The binder covers a surface of a YjbQ family protein made of two strands, their adjoining loops and the side of a helix. It meets this surface with a short strand, a loop and three helices. All structures and binding effects described here come from modelling, and none is an experimental result.

Target sequence: MKVFTRELRFSTEGEIDLVDITHEVERIVEESGVQNGQVLVFVPGATGAIITIEHESGLLEDFKRALKELIPKGAGYLHDRIDDNAHSHLRASLLGASECFPVVDGRLVRGTWQQIFFVELDVRPRHRRVVVQVIGE

Starting binder: GVVYLNPENGLIPYDLDDEEAAVEAFSEYLKDPPDAVREYLRAVKAGDDEAADAAWEELIRRKRQQ

In silico complex, binder last:
């Protein structure tokens, strides 16, 4: 049983930013030497999320629009009495802070159109860490 | 460690142990003096997330005023 952990460190310039990390996650899986197991992709932060979506510019724009319609900024949220980013927290919670993928024969298993994205949901530029942890044999 | 720059929808890795290469790339992207960029990169290398956040926010504020 092997546990191999790396971090992706990058910074974002504002909401809503979609950062394709597929290639970097696949490289970490390969570097790990794990043949059969799982890879966890997790953002330690209350206003970031991990999703899968096709990397197509129209769909990415549609995603941002849909998210803004479902959870609009400034919709009378009680948390906004403390801060100005309740929508950022709510969006992150609904999307989720992690994704987990099978590793089979040394490779990450995903569909052809399931790219892995970090989603910046905070109102301000942020420095982010994304934890990529591979566990298995 | 490694930090990424994302100038055009693609992460480009820079080795934090090669500080000058990272400073050059980030200074070019941000159009900002090396000293401020170096402060950000050193905070990232140290794992000081709060300092890295503050430094990055200031660099972007300055970039937006260009």
């Amino acid at each position: 049983m092997k546990v191999f952990t790396r971090e992706l460190r990058f910074s974002t310039e504002g909401e809503i930013d979609l950062v394709d990390i597929t290639h970097e996650v696949e490289r970490i899986v390969e570097e790990s030497g794990v043949q059969n197991g799982q890879v966890l992709v997790f953002v330690p932060g209350a206003t970031g999320a991990i999703i899968t979506i096709e990397h197509e510019s129209g769909l990415l724009e549609d995603f941002k629009r849909a998210l803004k319609e479902l959870i609009p900024k400034g919709a009378g949220y009680l948390h906004d009495r403390i801060d100005d980013n309740a929508h950022s927290h709510l969006r992150a919670s609904l999307l989720g802070a992690s994704e987990c993928f099978p590793v089979v024969d040394g490779r990450l298993v995903r569909g052809t159109w399931q790219q892995i994205f970090f989603v910046e949901l905070d109102v301000r530029p942020r420095h982010r860490r994304v934890v990529v942890q591979v566990i298995g044999e | 460690g490694v930090v990424y720059l994302n100038p055009e929808n693609g992460l480009i890795p820079y080795d934090l142990d090669d500080e000058e290469a990272a400073v050059e790339a980030f200074s070019e992207y941000l159009k900002d003096p090396p000293d401020a960029v170096r402060e950000y990169l050193r905070a990232v290398k140290a794992g000081d997330d709060e300092a890295a956040d503050a430094a990055w926010e200031e660099l972007i504020r300055r970039k937006r005023q260009q």

At one side of the starting interface, the binder's strand pairs with the target backbone at R9, and the following loop rests on target F10, V19 and E24. At the other, the binder's helices face target S11 to E13 and the arginine-rich stretch from R124 to R129. Each variant is made from the best design so far and compared with it.

With Y4V/V44T, the predicted association with the target deteriorates sharply. Binder Y4, in the strand, lies against target L8 and E24, pairs its backbone with R9 and hydrogen-bonds to R27. Binder V44, in the second helix, touches target R9 and H127 and makes a backbone hydrogen bond to R9. The variant has no reliable bound arrangement. Both the shortened side chain at position 4 and the added polarity at 44 could contribute, and the pair is dropped.

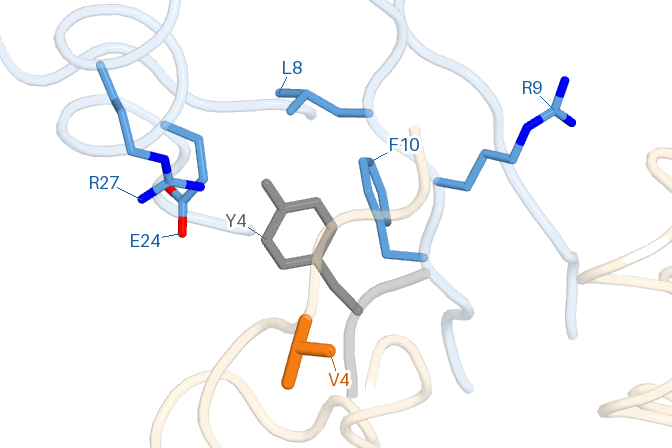
Binder Y4V near target L8, R9, F10, E24 and R27, with the old side chain gray, the new one orange and target residues blue. Only one of the repeated predictions is pictured each time, with dashes for its possible hydrogen bonds; some don't hold up in repeat predictions, and the text doesn't count them.

D32S/E50D is predicted to favor complex formation. Binder position 32 lies in a loop and position 50 in the third helix, and neither touches the target consistently before or after. The contacts therefore do not explain the gain, and neither change can be credited alone. Both are carried forward in the new best design so far.

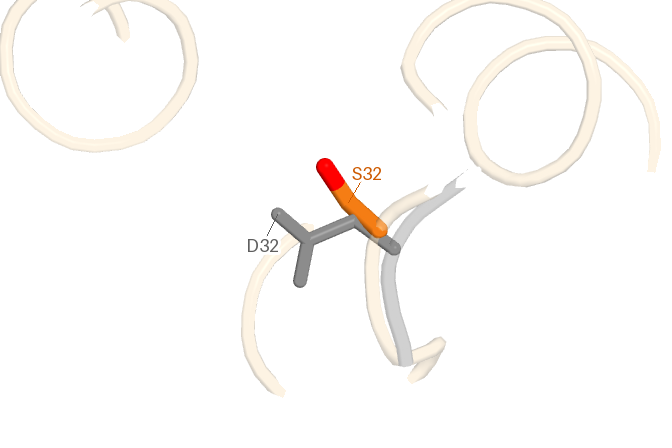
Binder D32S, with no target residue near enough to be drawn.

For L11I/V44L, predicted binding suffers greatly. Binder L11 normally sits on target F10, V19 and E24, while V44 lies against R9 and H127. Both replacements are hydrophobic, but they move a branch point, and leucine adds bulk at 44. No dependable complex emerges, which may reflect a poor fit at either site. Neither change is kept.

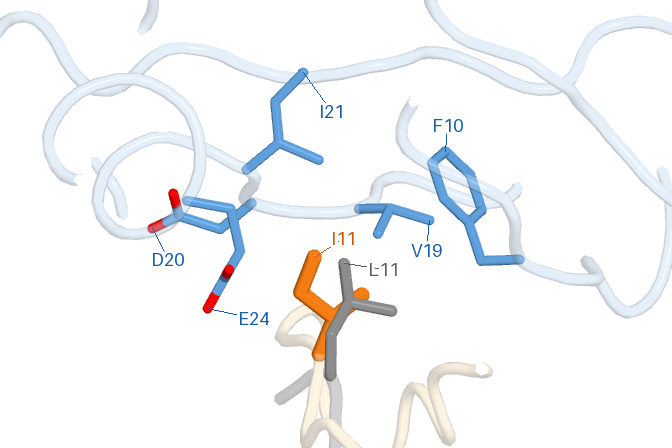
Binder L11I near target F10, V19, D20, I21 and E24.

After W56N, the modelled interface is plausibly less stable. Binder W56, in the third helix, spreads over target S11, P125 and R126 and hydrogen-bonds to the T12 backbone. Asparagine keeps the S11 and T12 contacts and adds a bond to the R126 backbone, but no longer packs against P125 or R126. Binder Y40 also loses its bond to target S11. The added polar contact apparently cannot replace the broad indole surface, so tryptophan stays.

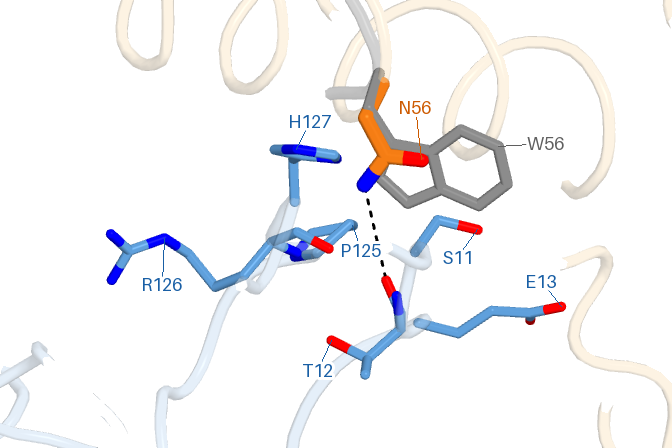
Binder W56N near target S11, T12, E13, P125, R126 and H127.

Carrying K63R, the binder is expected to attach more firmly. Lysine and arginine at this position in the third helix both form a salt bridge with target E13. The flat guanidinium group may meet the carboxylate with better geometry, although the contacts themselves show no difference. K63R joins D32S/E50D in the best design so far.

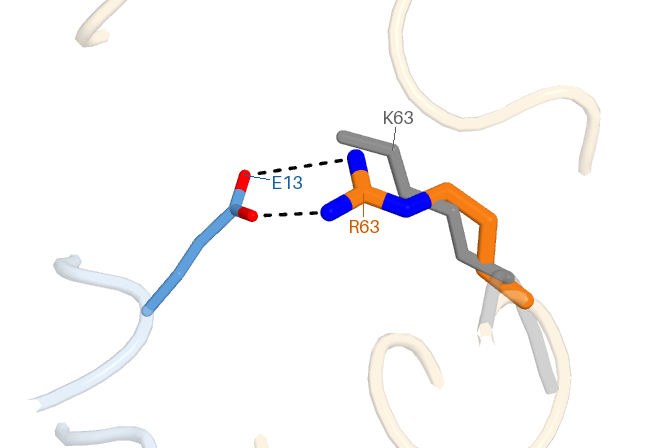
Binder K63R near target E13.

In the L11I/L16I variant, the computed interaction is much weakened. Binder I11 retains target E24 but leaves F10 and V19, and loop position 16 loses its glancing contact with target R9. The backbone bonds from binder V2 and Y4 to target R9 disappear, as does the packing of binder N6 on target V19. Binder N9 instead reaches target L18, D20 and L60. This suggests that the strand and loop have shifted at the expense of strand pairing. The pair is discarded.

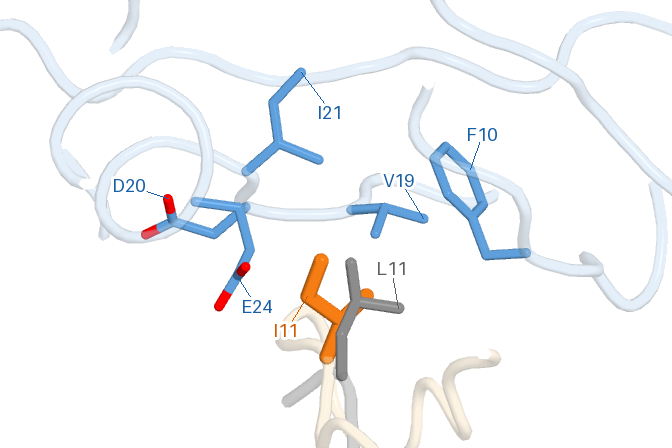
Binder L11I beside target F10, V19, D20, I21 and E24.

With Y40F/D53M, the modelled association deteriorates markedly. Binder Y40, in the second helix, hydrogen-bonds to target S11 and H127, whereas phenylalanine only rests against H127. Binder D53, in the third helix, forms salt bridges with target R124 and R126 and bonds to the H127 backbone, whereas methionine only packs against R126. Contacts with target R9 also rearrange. Both changes remove polar groups that have partners on the target, so either could be responsible, and neither is retained.

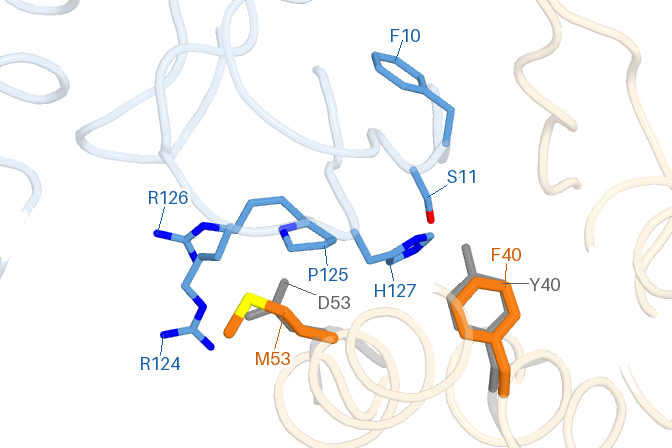
Binder Y40F/D53M near target F10, S11, R124, P125, R126 and H127.

Y40H is predicted to strongly disfavor complex formation. Like phenylalanine, histidine stays against target H127 without hydrogen-bonding to it or to S11, and the bond from binder V2 to target R9 is lost. Histidine is polar but shorter than tyrosine, which suggests that this site needs a hydroxyl held at the full reach of the tyrosine ring. Y40 remains.

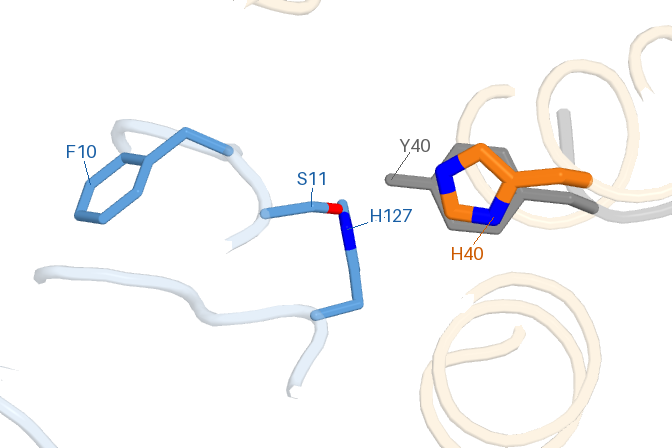
Binder Y40H near target F10, S11 and H127.

In the case of R64L, computed binding suffers heavily. Binder R64, near the end of the third helix, hydrogen-bonds to the backbone of target E13. Leucine has no side-chain donor and makes no lasting contact. Across the interface, binder V2, Y4 and N6 lose bonds to target R9, R27 and S11, respectively. Arginine may thus help hold the whole binder in position, and it is kept.

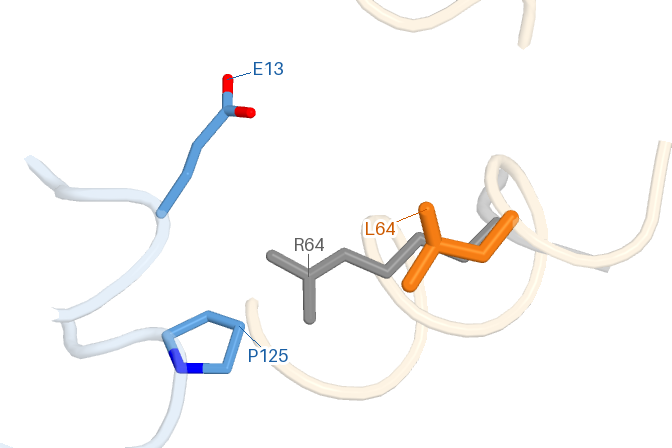
Binder R64L near target E13 and P125.

The interface after L16Y is predicted to be far less stable. Binder L16 only grazes target R9, yet with tyrosine there the complex cannot be placed with confidence. So slight a contact does not explain the loss. Leucine may instead support the shape of the binder's own loop, and the change is set aside.

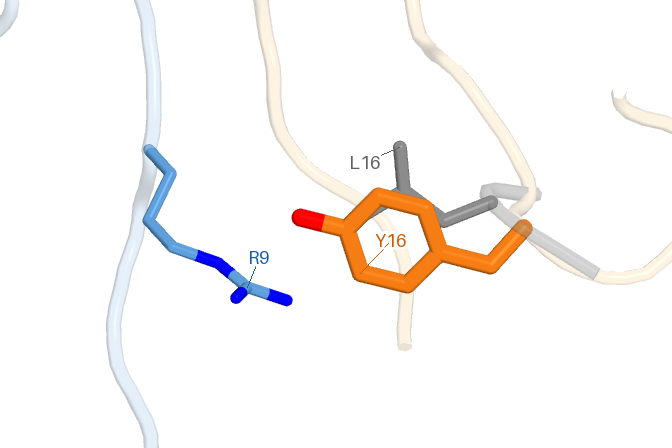
Binder L16Y near target R9, with the variant laid onto the earlier design's pose.

Carrying L11I alone, the binder is expected to attach much less firmly. Isoleucine touches target F10 and E24 but misses V19, and binder V2, Y4 and N6 lose bonds to target R9, R27 and S11. New links from binder N9 to target D20 and from binder D49 to target R9 do not compensate. L11I is thus enough to cause a large loss, perhaps because branching next to the backbone alters how the loop sits. It is not adopted.

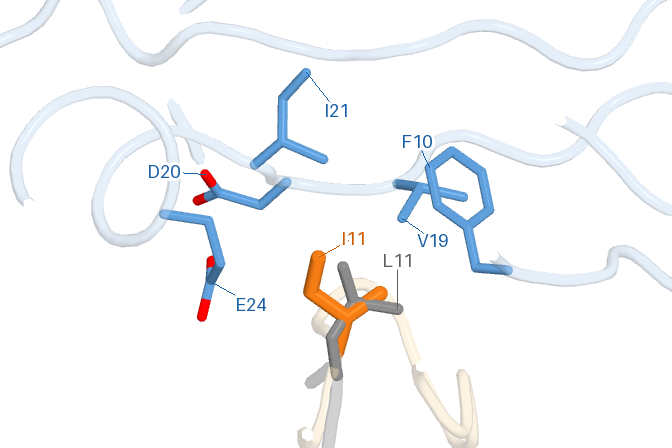
Binder L11I with target F10, V19, D20, I21 and E24.

In the L16F/A52S variant, the predicted interaction is greatly weakened. Binder A52, in the third helix, presents its methyl group to target H127, while L16 lies at the margin by R9. No trustworthy bound structure results. The resemblance to L16Y suggests that an aromatic ring at 16 could suffice for this, leaving the effect of serine at 52 unknown. Both are left out.

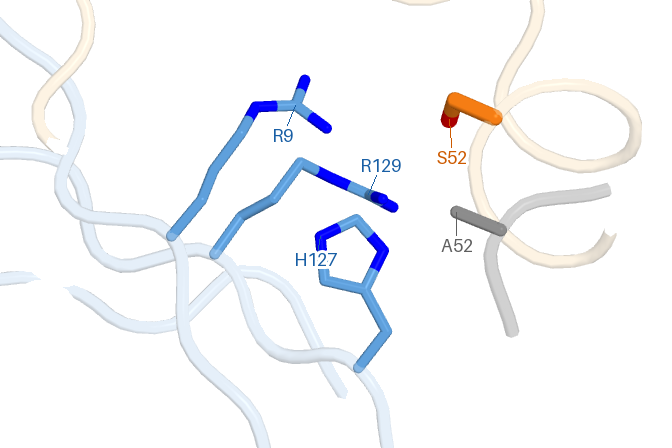
Binder A52S near target R9, H127 and R129.

With L11M, the computed association deteriorates steeply. Methionine reaches the same target residues as leucine, F10, V19 and E24. However, binder N6 loses its hold on target S11 and V19, and binder V2 its bond to target R9. Covering the hydrophobic patch seems insufficient, and leucine's particular shape may keep the neighboring loop seated. L11 stays.

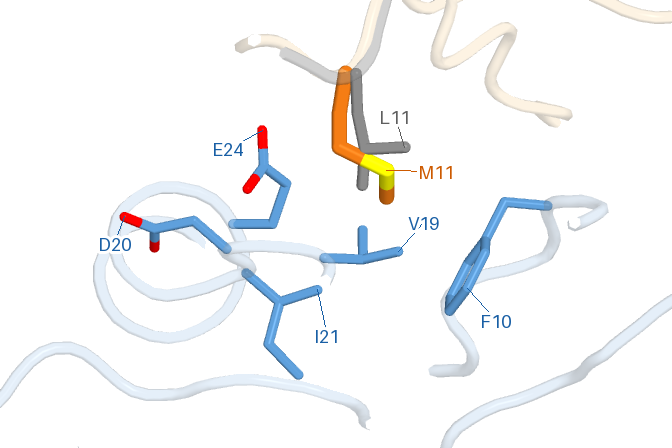
Binder L11M near target F10, V19, D20, I21 and E24.

N6S is predicted to disfavor complex formation by a wide margin. At this binder loop position, serine preserves asparagine's bond to the target S11 backbone and its packing on V19. The differences lie elsewhere: binder V2 and V44 lose their bonds to target R9, binder Y4 switches its hydrogen bond from target R27 to E24, and binder N9 engages target L18 and D20. The shorter side chain may keep its partners only by displacing the loop, and it is not kept.

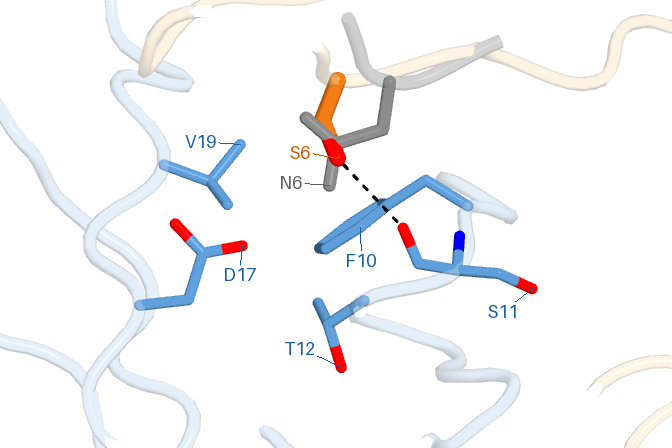
Binder N6S near target F10, S11, T12, D17 and V19.

As for V2A, modelled binding suffers severely. Both residues make the same backbone hydrogen bond from the binder's strand to target R9, so the contacts leave the result unexplained. Valine favors strand conformations more than alanine does and may steady this short segment. V2 is retained.

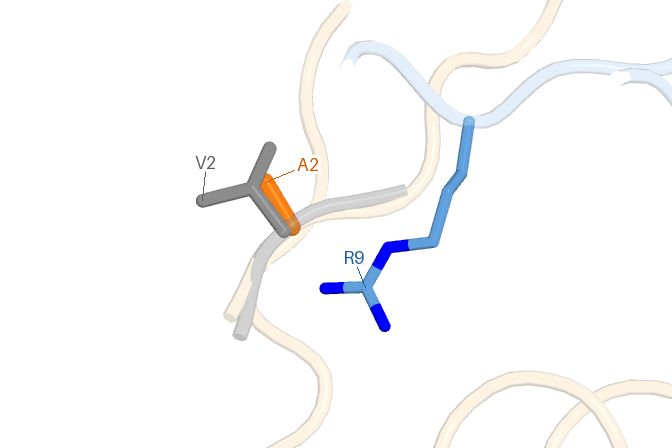
Binder V2A near target R9.

After E57R, the computed interface is plausibly about as stable as before. Binder E57, in the third helix, forms a salt bridge with target R124. Arginine instead lies along target R124 and P125, with its positive charge close to R126. Binder D53 also loses its bridge to target R124, and binder V2 its bond to target R9. The new packing may offset these costs, and evidently losing the V2 bond is not always damaging. With no gain, the design keeps E57.

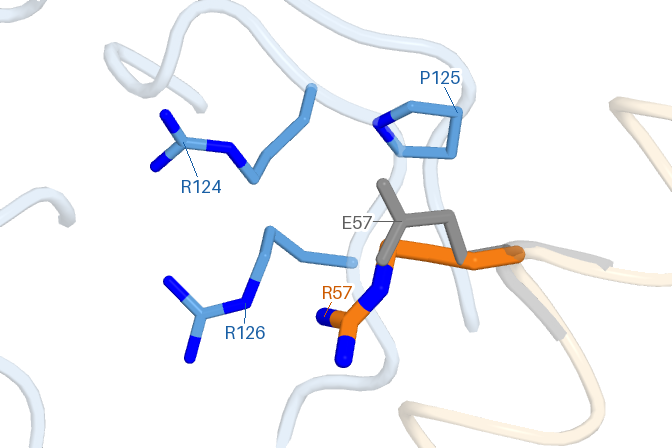
Binder E57R near target R124, P125 and R126.

Carrying G1S/L11F, the binder is predicted to attach less firmly. Binder position 1 just brushes target R9 as either residue. Phenylalanine at 11 keeps target F10, V19 and E24 and extends to I21, but binder N6 and V2 lose the same contacts as with L11M. The larger ring may unseat the loop, although its effect cannot be separated from that of G1S. Neither change is carried forward.

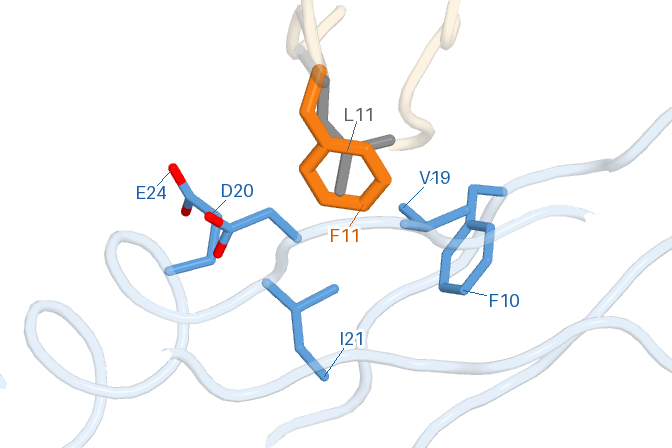
Binder L11F near target F10, V19, D20, I21 and E24.

In the Y4L variant, the modelled interaction is far weaker. Leucine preserves the backbone pairing with target R9 and packs against L8 and F10, but gives up E24 and the hydrogen bond to R27. Consistent with Y4V/V44T, this suggests that the position needs a side chain that spans from the target's strand to its helix and ends in a polar group. Tyrosine stays.

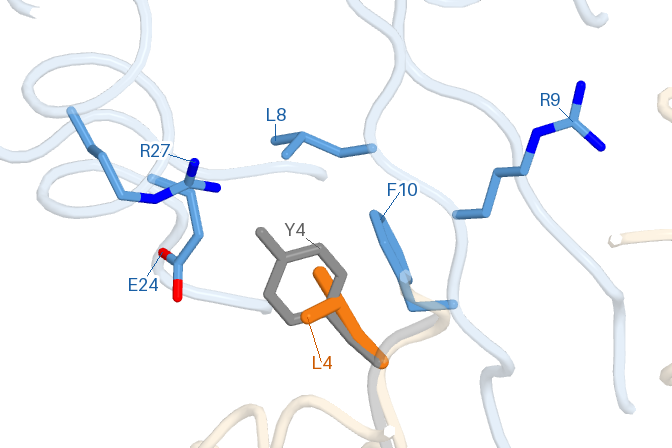
Binder Y4L near target L8, R9, F10, E24 and R27.

With D53H, the predicted association deteriorates. Histidine packs against target R126 and H127, hydrogen-bonds to R126 and keeps the bond to the H127 backbone. It forms no salt bridge with R124 or R126, and binder E57 loses its own bridge to target R124. As with the methionine variant, removing the negative charge beside these arginines is a likely cost. The change is not kept.

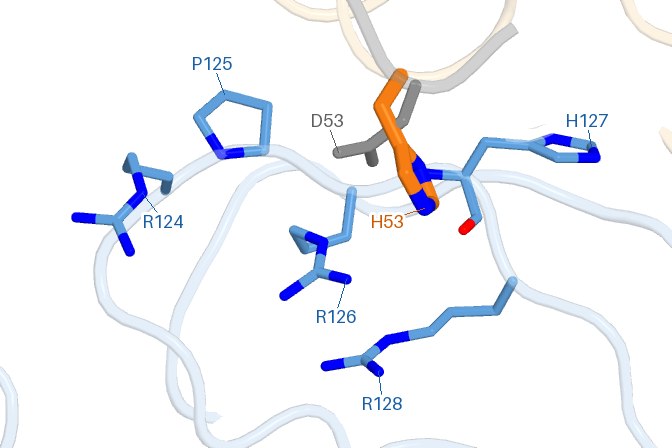
Binder D53H near target R124, P125, R126, H127 and R128.

The best design overall carries D32S/E50D/K63R. Its predicted binding is far better than that of the starting binder, and its interface is modelled with confidence.

Final binder: GVVYLNPENGLIPYDLDDEEAAVEAFSEYLKSPPDAVREYLRAVKAGDDDAADAAWEELIRRRRQQ

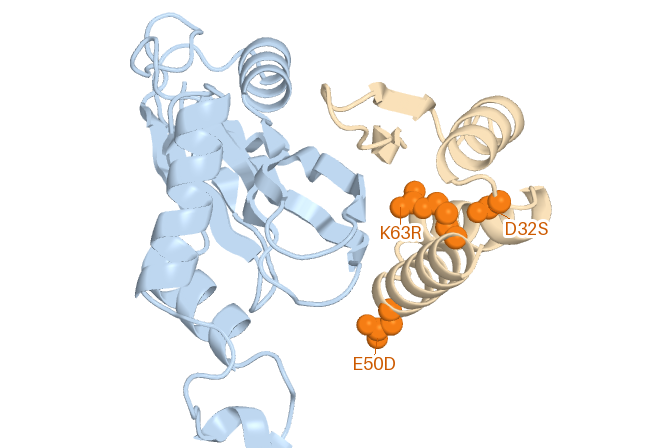
The final complex, with the target pale blue, the binder pale orange and side chains that differ from the start as orange spheres.

Against this target, the predictions favor a binder strand paired with target R9, with valine at binder position 2 and a tyrosine at 4 that reaches target E24 and R27. In the following loop they favor asparagine at 6, leucine at 11 over target F10 and V19, and leucine at 16. Even conservative replacements in this segment are best avoided, as are aromatic rings at 16.

On the binder's helices, the predictions favor tyrosine at 40 for hydrogen bonds to target S11 and H127, a broad aromatic surface at 56 over target P125 and R126, and a carboxylate at 53 beside target R124 and R126. Target E13 is best served by arginines at 63, for its side chain, and 64, for its backbone. Position 57 tolerates charge reversal, while the needs of 44 and 52 remain unresolved because neither is changed alone. The models disfavor shrinking W56 to a small polar residue and stripping the hydrogen-bonding groups from positions 4, 40, 53 or 64.